Scientist: The target is a peptide maturation system acyl carrier-related protein from Eubacteriales.

Target sequence: MGNMDIEQRVISVFWNKFQFHAERLSETQKADSLLNPEIGFKAVDLFVLYMELEKELHIKFDEKDVIDSRFDVYDNIINSVKRHLM

Starting binder: MKTGEELLKELAKKNPTPKEVLIAFAAEMGKPIDKVFGKPEVDEDEVEMLFKIVDDFADLFSKKFPEQAKLMRVAANLVKAEIRYEIRRKAAQ

This is the structural model for those sequences.
Amino acid sequence: MGNMDIEQRVISVFWNKFQFHAERLSETQKADSLLNPEIGFKAVDLFVLYMELEKELHIKFDEKDVIDSRFDVYDNIINSVKRHLM
Amino acid sequence: MKTGEELLKELAKKNPTPKEVLIAFAAEMGKPIDKVFGKPEVDEDEVEMLFKIVDDFADLFSKKFPEQAKLMRVAANLVKAEIRYEIRRKAAQ
């Protein structure tokens, strides 16, 4: 599965579950925390996202994907998904 | 016993604070952690203590319920990240 397909599938989860346009994040916002009040995600939203990504993409994250990779950062989420699909 | 997923989905309907989430997890496991804090606000040292408490609880589950232990650690780390973000944001004001 190609990189563009993977990121597009993640963007679709953000839209389907949160009505959030992840494709509109700037490069700075992709490296920042989604917990920034200007973006507005909360810990419970990130946990829902974690579970929805596992379900929709048929992957199983490791707890290290959260502990070691900061699952509140968009770029880290994309990289974690790629590690489990590629 | 509820799964961590079920517990967090129920809590999300109530717009809980991060502390309330961890108290609910501890209560579901029979280990109320509210006695550890005793106050409404937490600092970074208390965040690390809270993480250690939840990690110890997840270890108790890990042999019999490894998927639930994983979800508890994930949830705890996401709550930890939110608390640390809020502390640092308020300190910068």

All structures and binding changes here are computed by a model, not measured in the lab.

What happens when the binder gets Ile53→Thr and Glu67→Asp?

Colleague: Predicted binding is improved, and this mutant becomes the reference. Position 53, in helix 3, has no lasting target contact either way. In the loop, the shorter Asp67 keeps the salt bridge to the target's Lys60. The binder shifts, and its Leu78 gains contact with the target's Phe71. That extra packing may help, but neither mutation can be credited alone.

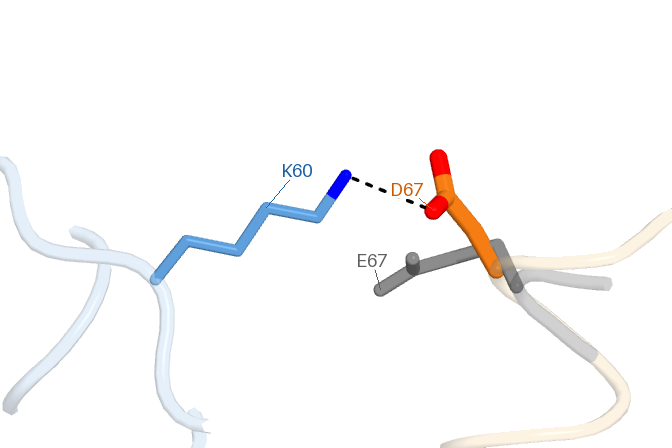
Glu67→Asp beside the target's Lys60, with the old side chain gray, the new one orange and target residues blue. These views use one predicted model apiece and draw its polar contacts as dashes; the text follows the consensus of the predictions, so the two can differ.

Scientist: What about Lys2→Met with Ala26→Pro?

Colleague: Predicted binding is essentially unchanged, so the reference stays. The binder moves, but neither position 2, near its N-terminus, nor position 26, in helix 2, holds a target contact before or after.

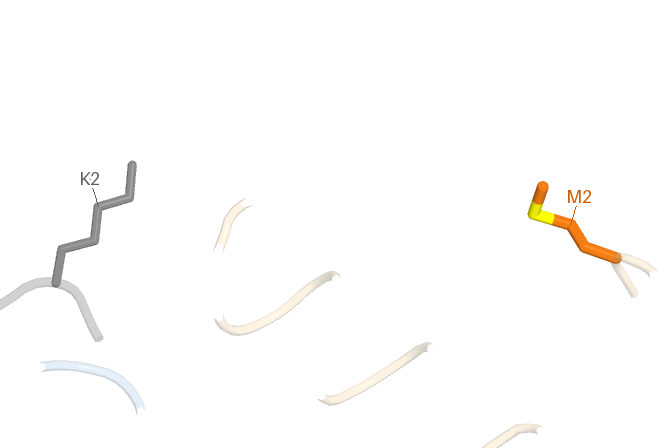
Lys2→Met, with the old binder overlaid on the new pose and no target residue close enough to draw.

Scientist: And Tyr85→Thr with Arg89→Glu, in helix 4?

Colleague: That mutant is far less likely to bind, by the model, which cannot place it confidently. Tyr85 lay against the target's Ser33, Leu35, Asn36 and Pro37, and Arg89 against Pro37. Threonine and glutamate may be too short to cover that loop, though their effects aren't separated.

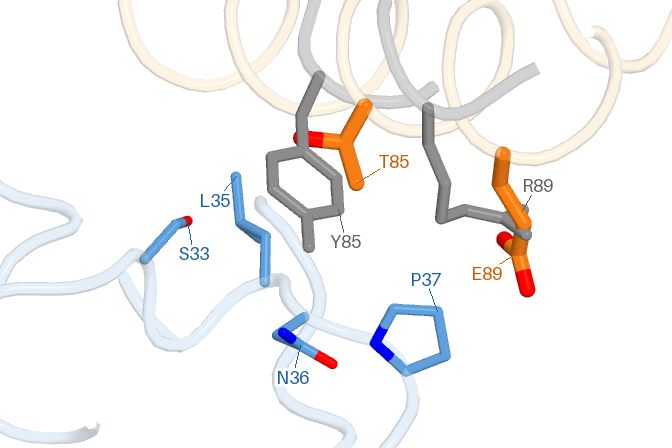
Tyr85→Thr and Arg89→Glu with the target's Ser33, Leu35, Asn36 and Pro37.

Scientist: How does Asn77→Gln fare?

Colleague: It ranks about the same and isn't kept. Asn77, in helix 4, touches the target's Ile67, and the longer glutamine also reaches Val66, with no evident benefit.

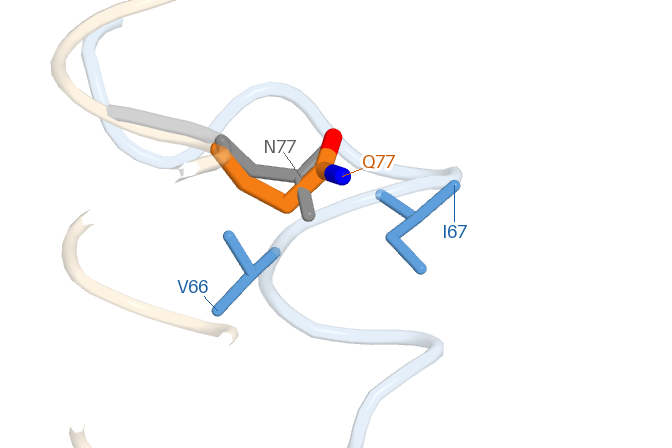
Asn77→Gln with the target's Val66 and Ile67.

Scientist: Suppose we combine Thr3→Val and Glu82→Leu.

Colleague: The pair is predicted to weaken binding. Position 3 stays off the interface. Glu82, in helix 4, touched the target's Leu35, Lys42 and Ala43 and hydrogen-bonded to the Ala43 backbone. Leucine cannot form that bond and retains only Leu35.

The binder shifts: its Leu22 gains the target's Phe47 and Met51, but its Leu71 and Val74 leave Phe47, and its Lys70 loses a salt bridge to Glu54. I infer that the hydrogen bond helps position the helix.

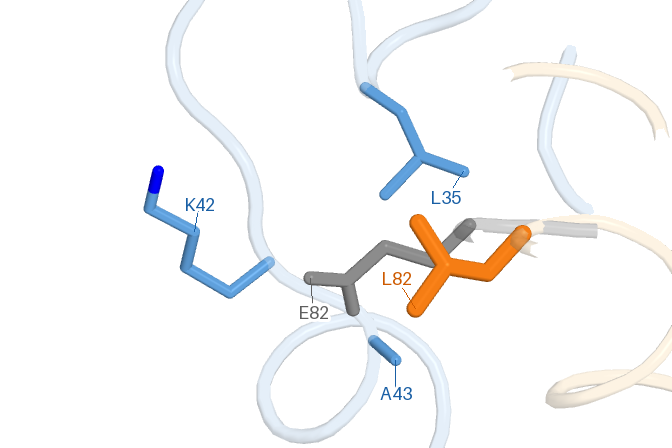
Glu82→Leu with the target's Leu35, Lys42 and Ala43.

Scientist: What does Tyr85→Trp do alone?

Colleague: Predicted binding is reduced. The binder shifts, and tryptophan keeps the target's Asn36 and Pro37 but loses Ser33 and Leu35. The larger ring seems to fit this loop less well.

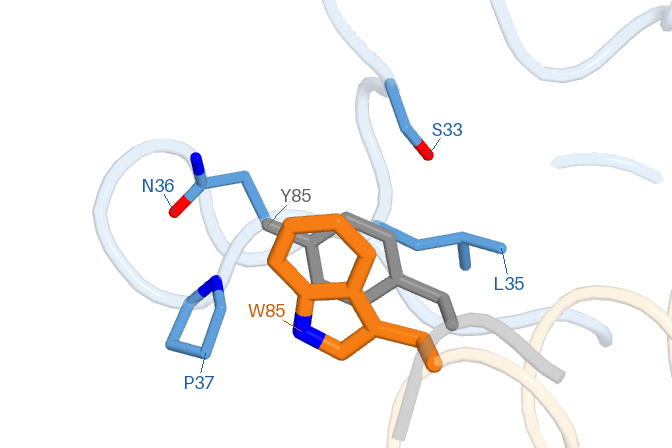
Tyr85→Trp with the target's Ser33, Leu35, Asn36 and Pro37.

Scientist: And Tyr85→Trp together with Asp67→Gly?

Colleague: This also ranks worse than the reference. Glycine gives up the salt bridge to the target's Lys60. Tryptophan touches Leu35, Asn36 and Pro37 but misses Ser33, and the binder's Arg89 leaves Pro37. Since tryptophan is unfavorable alone, glycine's share is unclear.

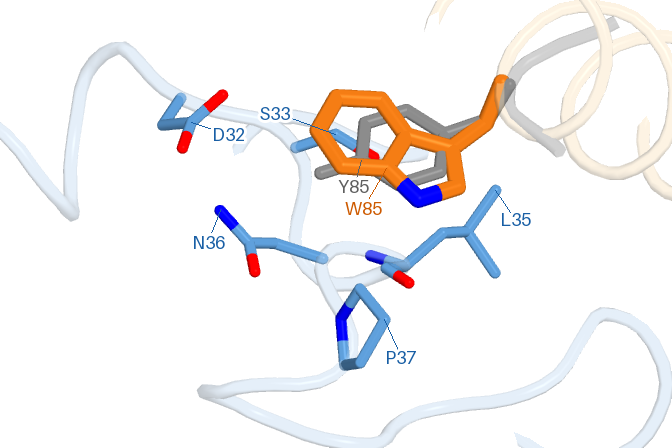
Tyr85→Trp with the target's Asp32, Ser33, Leu35, Asn36 and Pro37.

Scientist: What about Lys19→Glu and Ile23→Thr, in helix 2?

Colleague: They are predicted to strengthen binding, and both enter the reference. Neither position touches the target consistently before or after, so the contacts don't explain the gain.

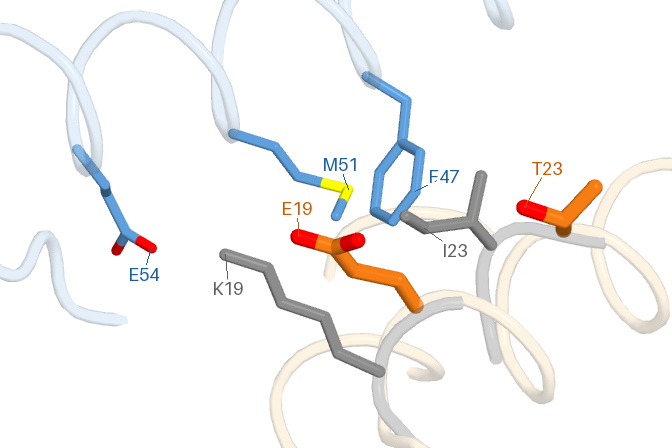
Lys19→Glu and Ile23→Thr with the target's Phe47, Met51 and Glu54.

Scientist: How about Leu71→Phe with Leu78→Ile?

Colleague: Predicted binding is greatly reduced, with no reliable placement of the binder. Both helix 4 leucines rested on the target's Phe47, and Leu78 also met Leu46 and Val66. The replacements are hydrophobic too, so shape may be the problem: phenylalanine is bulkier, and isoleucine branches closer to the backbone.

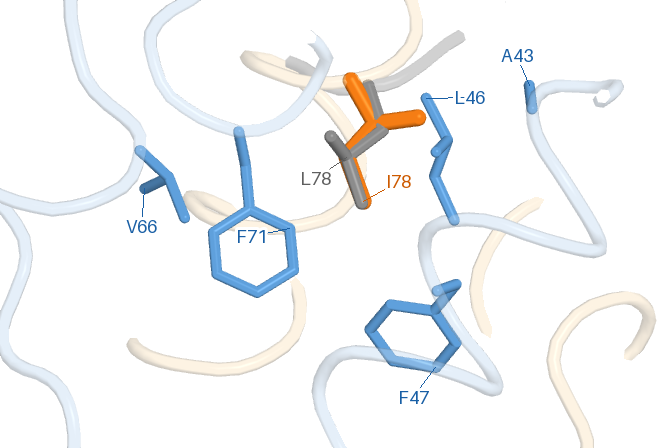
Leu78→Ile with the target's Ala43, Leu46, Phe47, Val66 and Phe71.

Scientist: And Ala75→Arg with Leu78→Pro?

Colleague: The mutant ranks far worse, again without a dependable binding position. Ala75 sat against the target's Phe47, where a long, charged arginine may not fit. Proline removes leucine's packing on Leu46, Phe47 and Val66 and tends to break helices. Either could be responsible.

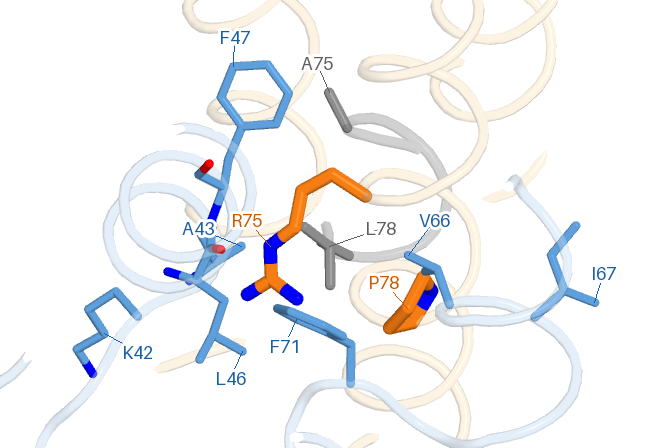
Leu78→Pro and Ala75→Arg, overlaid on the earlier pose, with the target's Lys42, Ala43, Leu46, Phe47, Val66, Ile67 and Phe71.

Scientist: What if Leu71→Phe comes with Asp67→Met?

Colleague: That is computed to be unfavorable. Asp67 by now only grazes the target's Lys60, and methionine finds no stable partner. The new phenylalanine touches the target's Met51 instead of Phe47. Leaving Phe47 is a plausible cost, though not an isolated one.

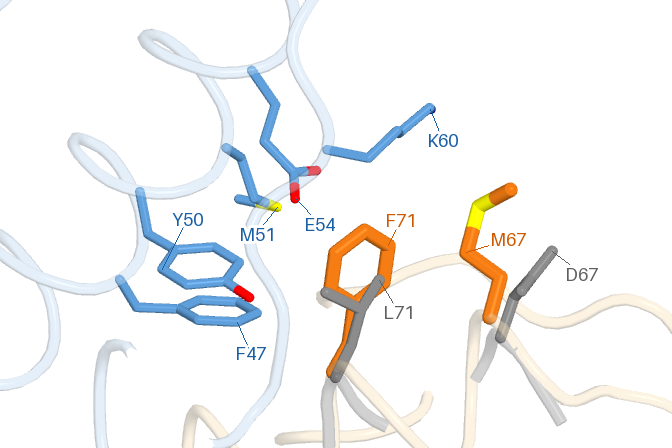
Leu71→Phe and Asp67→Met with the target's Phe47, Tyr50, Met51, Glu54 and Lys60.

Scientist: What comes of Leu78→Phe with Arg89→Glu?

Colleague: It is less likely to bind, by the model. Phenylalanine keeps the target's Leu46, Phe47 and Val66 and adds Ala43, Tyr50 and Phe71, while Glu89 loses Pro37. The ring may crowd the site, or the change at 89 may outweigh it. Touching more residues doesn't guarantee a better prediction.

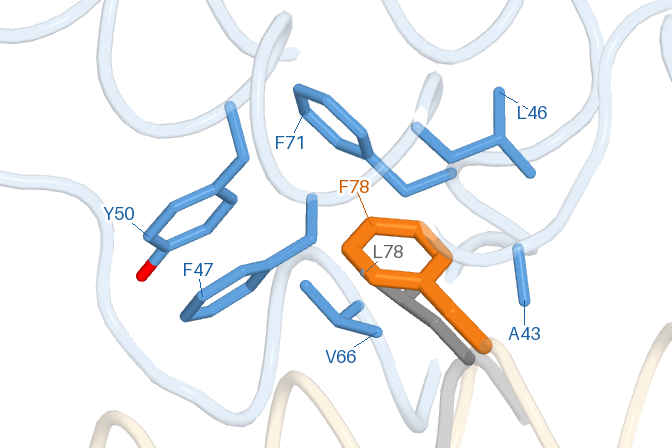
Leu78→Phe with the target's Ala43, Leu46, Phe47, Tyr50, Val66 and Phe71.

Scientist: Does Glu19→Asp change anything?

Colleague: Predicted binding stays about level, so Glu19 remains. Both residues are acidic, and neither keeps a target contact in this comparison.

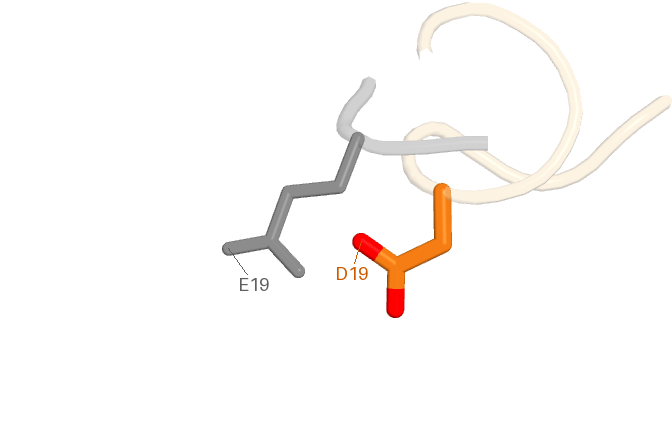
Glu19→Asp, with the old binder overlaid on the new pose and no target residue close enough to draw.

Scientist: And Lys39→Arg with Asn77→His?

Colleague: Together they are predicted to weaken binding. Loop position 39 stays off the interface. Histidine keeps the target's Ile67, adds Val66 and hydrogen-bonds to its backbone, while the binder's Pro18 gains the target's Phe47. These gains leave the decline unexplained.

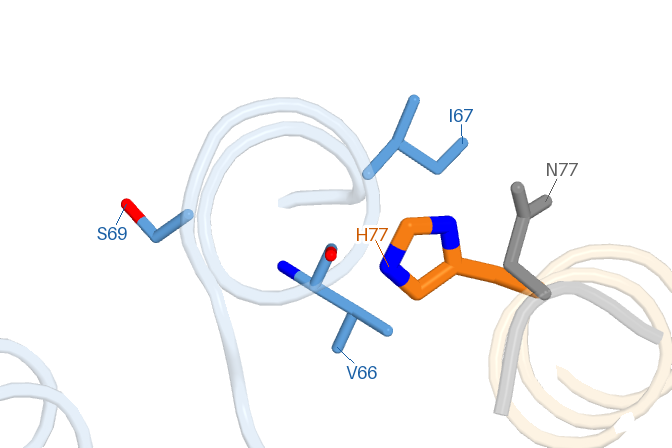
Asn77→His with the target's Val66, Ile67 and Ser69.

Scientist: What about Glu44→Gln, in helix 3?

Colleague: Predicted binding is greatly improved, making this the reference. Position 44 has no persistent target contact in either form, yet the interface changes. The binder's Ala26 and Ala27 now meet the target's Val44, and its Ala81 meets Ser69. Meanwhile, its Lys70 loses the salt bridge to the target's Glu54, its Asn77 leaves Ile67, and its Glu82 leaves Lys42. Removing the charge may alter how the binder's helices settle, but that is an inference.

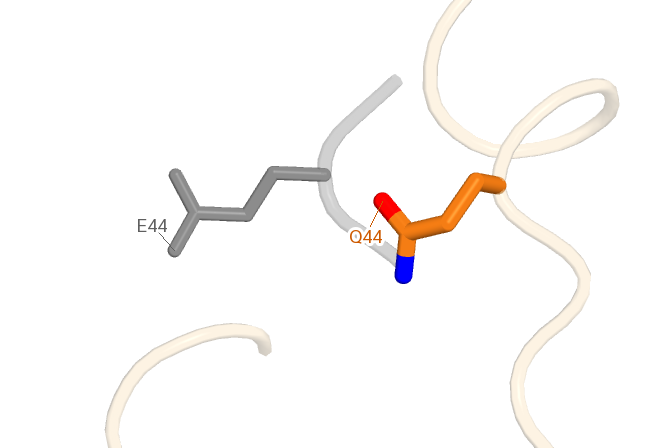
Glu44→Gln, with the old binder overlaid on the new pose and no target residue close enough to draw.

Scientist: How do Tyr85→Phe and Arg88→Tyr fare, in helix 4?

Colleague: They rank far worse. Phenylalanine touches the same target residues as tyrosine: Ser33, Leu35, Asn36 and Pro37. Arg88 only brushed the target's Ser69 and Asp72, Tyr88 holds no contact, and the binder's Ala81 loses Ser69. The missing hydroxyl at 85 or positive charge near Asp72 could matter, but these modest contact changes hardly explain so large a drop.

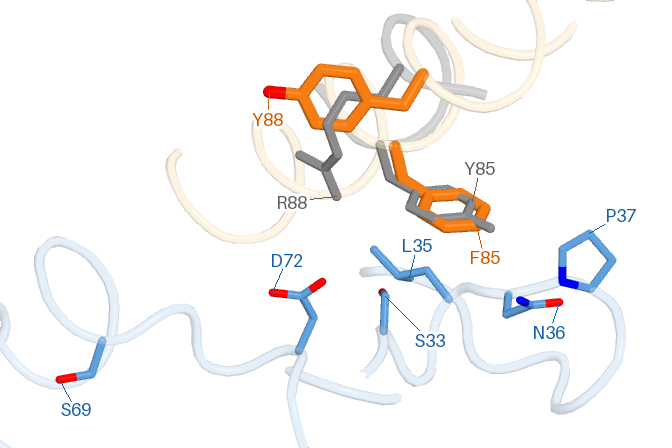
Tyr85→Phe and Arg88→Tyr with the target's Ser33, Leu35, Asn36, Pro37, Ser69 and Asp72.

Scientist: And Arg73→Gln with Val79→Ile, on that same helix?

Colleague: Predicted binding is about unchanged, and neither is kept. Glutamine loses arginine's packing and salt bridge with the target's Glu63, while isoleucine firms up a marginal contact with Ala43. The binder's Thr23 gains the target's Phe47 and its Leu71 gains Met51, but its Val74 leaves Val66 and its Ala81 leaves Ser69. Its Arg88 also approaches the target's like-charged Arg70. Gains and losses may cancel.

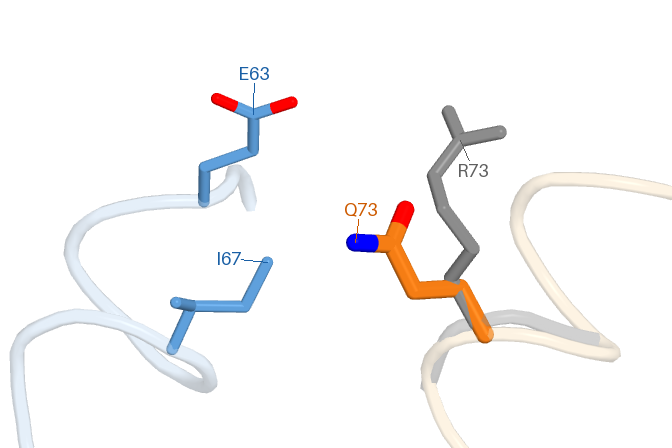
Arg73→Gln with the target's Glu63 and Ile67.

Scientist: What does Arg73→Ile do alone?

Colleague: It ranks about level with the reference, which stays. Isoleucine lies against the target's Glu63 and Ile67 without a salt bridge. Again the binder's Ala81 leaves Ser69, and its Arg88 nears the target's Arg70. Both replacements suggest that the Glu63 salt bridge is dispensable.

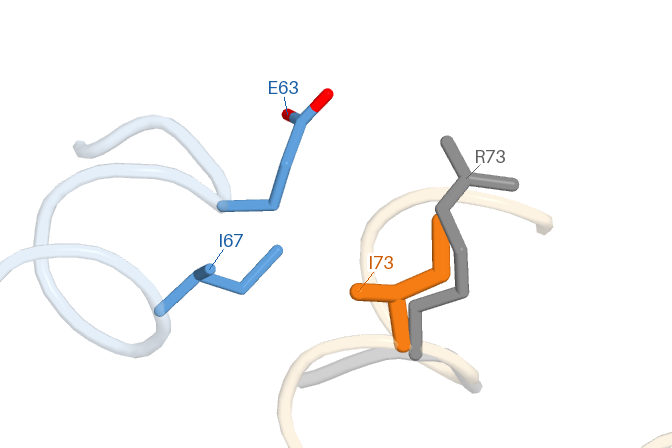
Arg73→Ile with the target's Glu63 and Ile67.

Scientist: Which design is best overall?

Colleague: The one carrying Lys19→Glu, Ile23→Thr, Glu44→Gln, Ile53→Thr and Glu67→Asp. It ranks far better than the start, and its interface is predicted confidently.

Final binder: MKTGEELLKELAKKNPTPEEVLTAFAAEMGKPIDKVFGKPEVDQDEVEMLFKTVDDFADLFSKKFPDQAKLMRVAANLVKAEIRYEIRRKAAQ

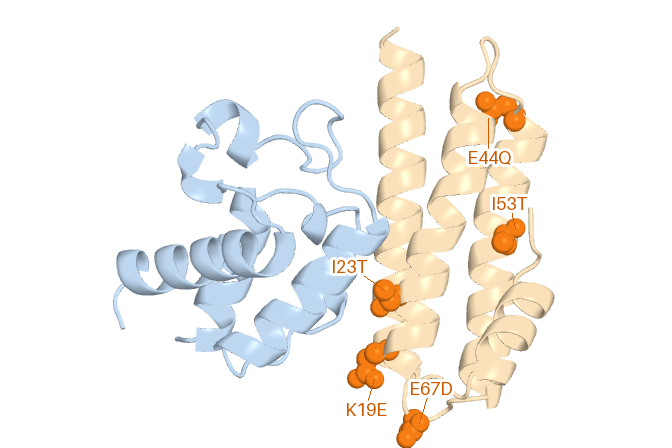
The whole final complex, with the target pale blue, the binder pale orange and the side chains that differ from the start as orange spheres.

Scientist: So what does this target want from a binder?

Colleague: The predictions favor a helix that covers the target's hydrophobic patch around Phe47 with small or medium aliphatic side chains. The binder's Leu71, Val74, Ala75 and Leu78 all meet Phe47, with Val74 also reaching Tyr50 and Val66, and Leu78 reaching Leu46 and the target's Phe71. Helix 2 adds Leu22 against the target's Phe47, Ala26 and Ala27 against Val44, and, in the final model, Glu19 against Met51.

Around that core, they favor keeping the binder's Lys70 and Glu82, which hydrogen-bond to the target's backbone at Phe61 and Ala43. They also favor Tyr85 on the target loop from Ser33 to Pro37, with Arg89 alongside. Binder position 73 tolerates charged, polar or hydrophobic residues, and position 77 accepts either amide.

The model disfavors tryptophan at binder position 85. Other changes to avoid, though seen only in pairs, are aromatics at 71 or 78, isoleucine or proline at 78, arginine at 75, leucine at 82, threonine or phenylalanine at 85, and losing arginine at 88 or 89. Residues outside the interface matter too: neutral glutamine at binder position 44 brings a large predicted gain with no direct contact of its own.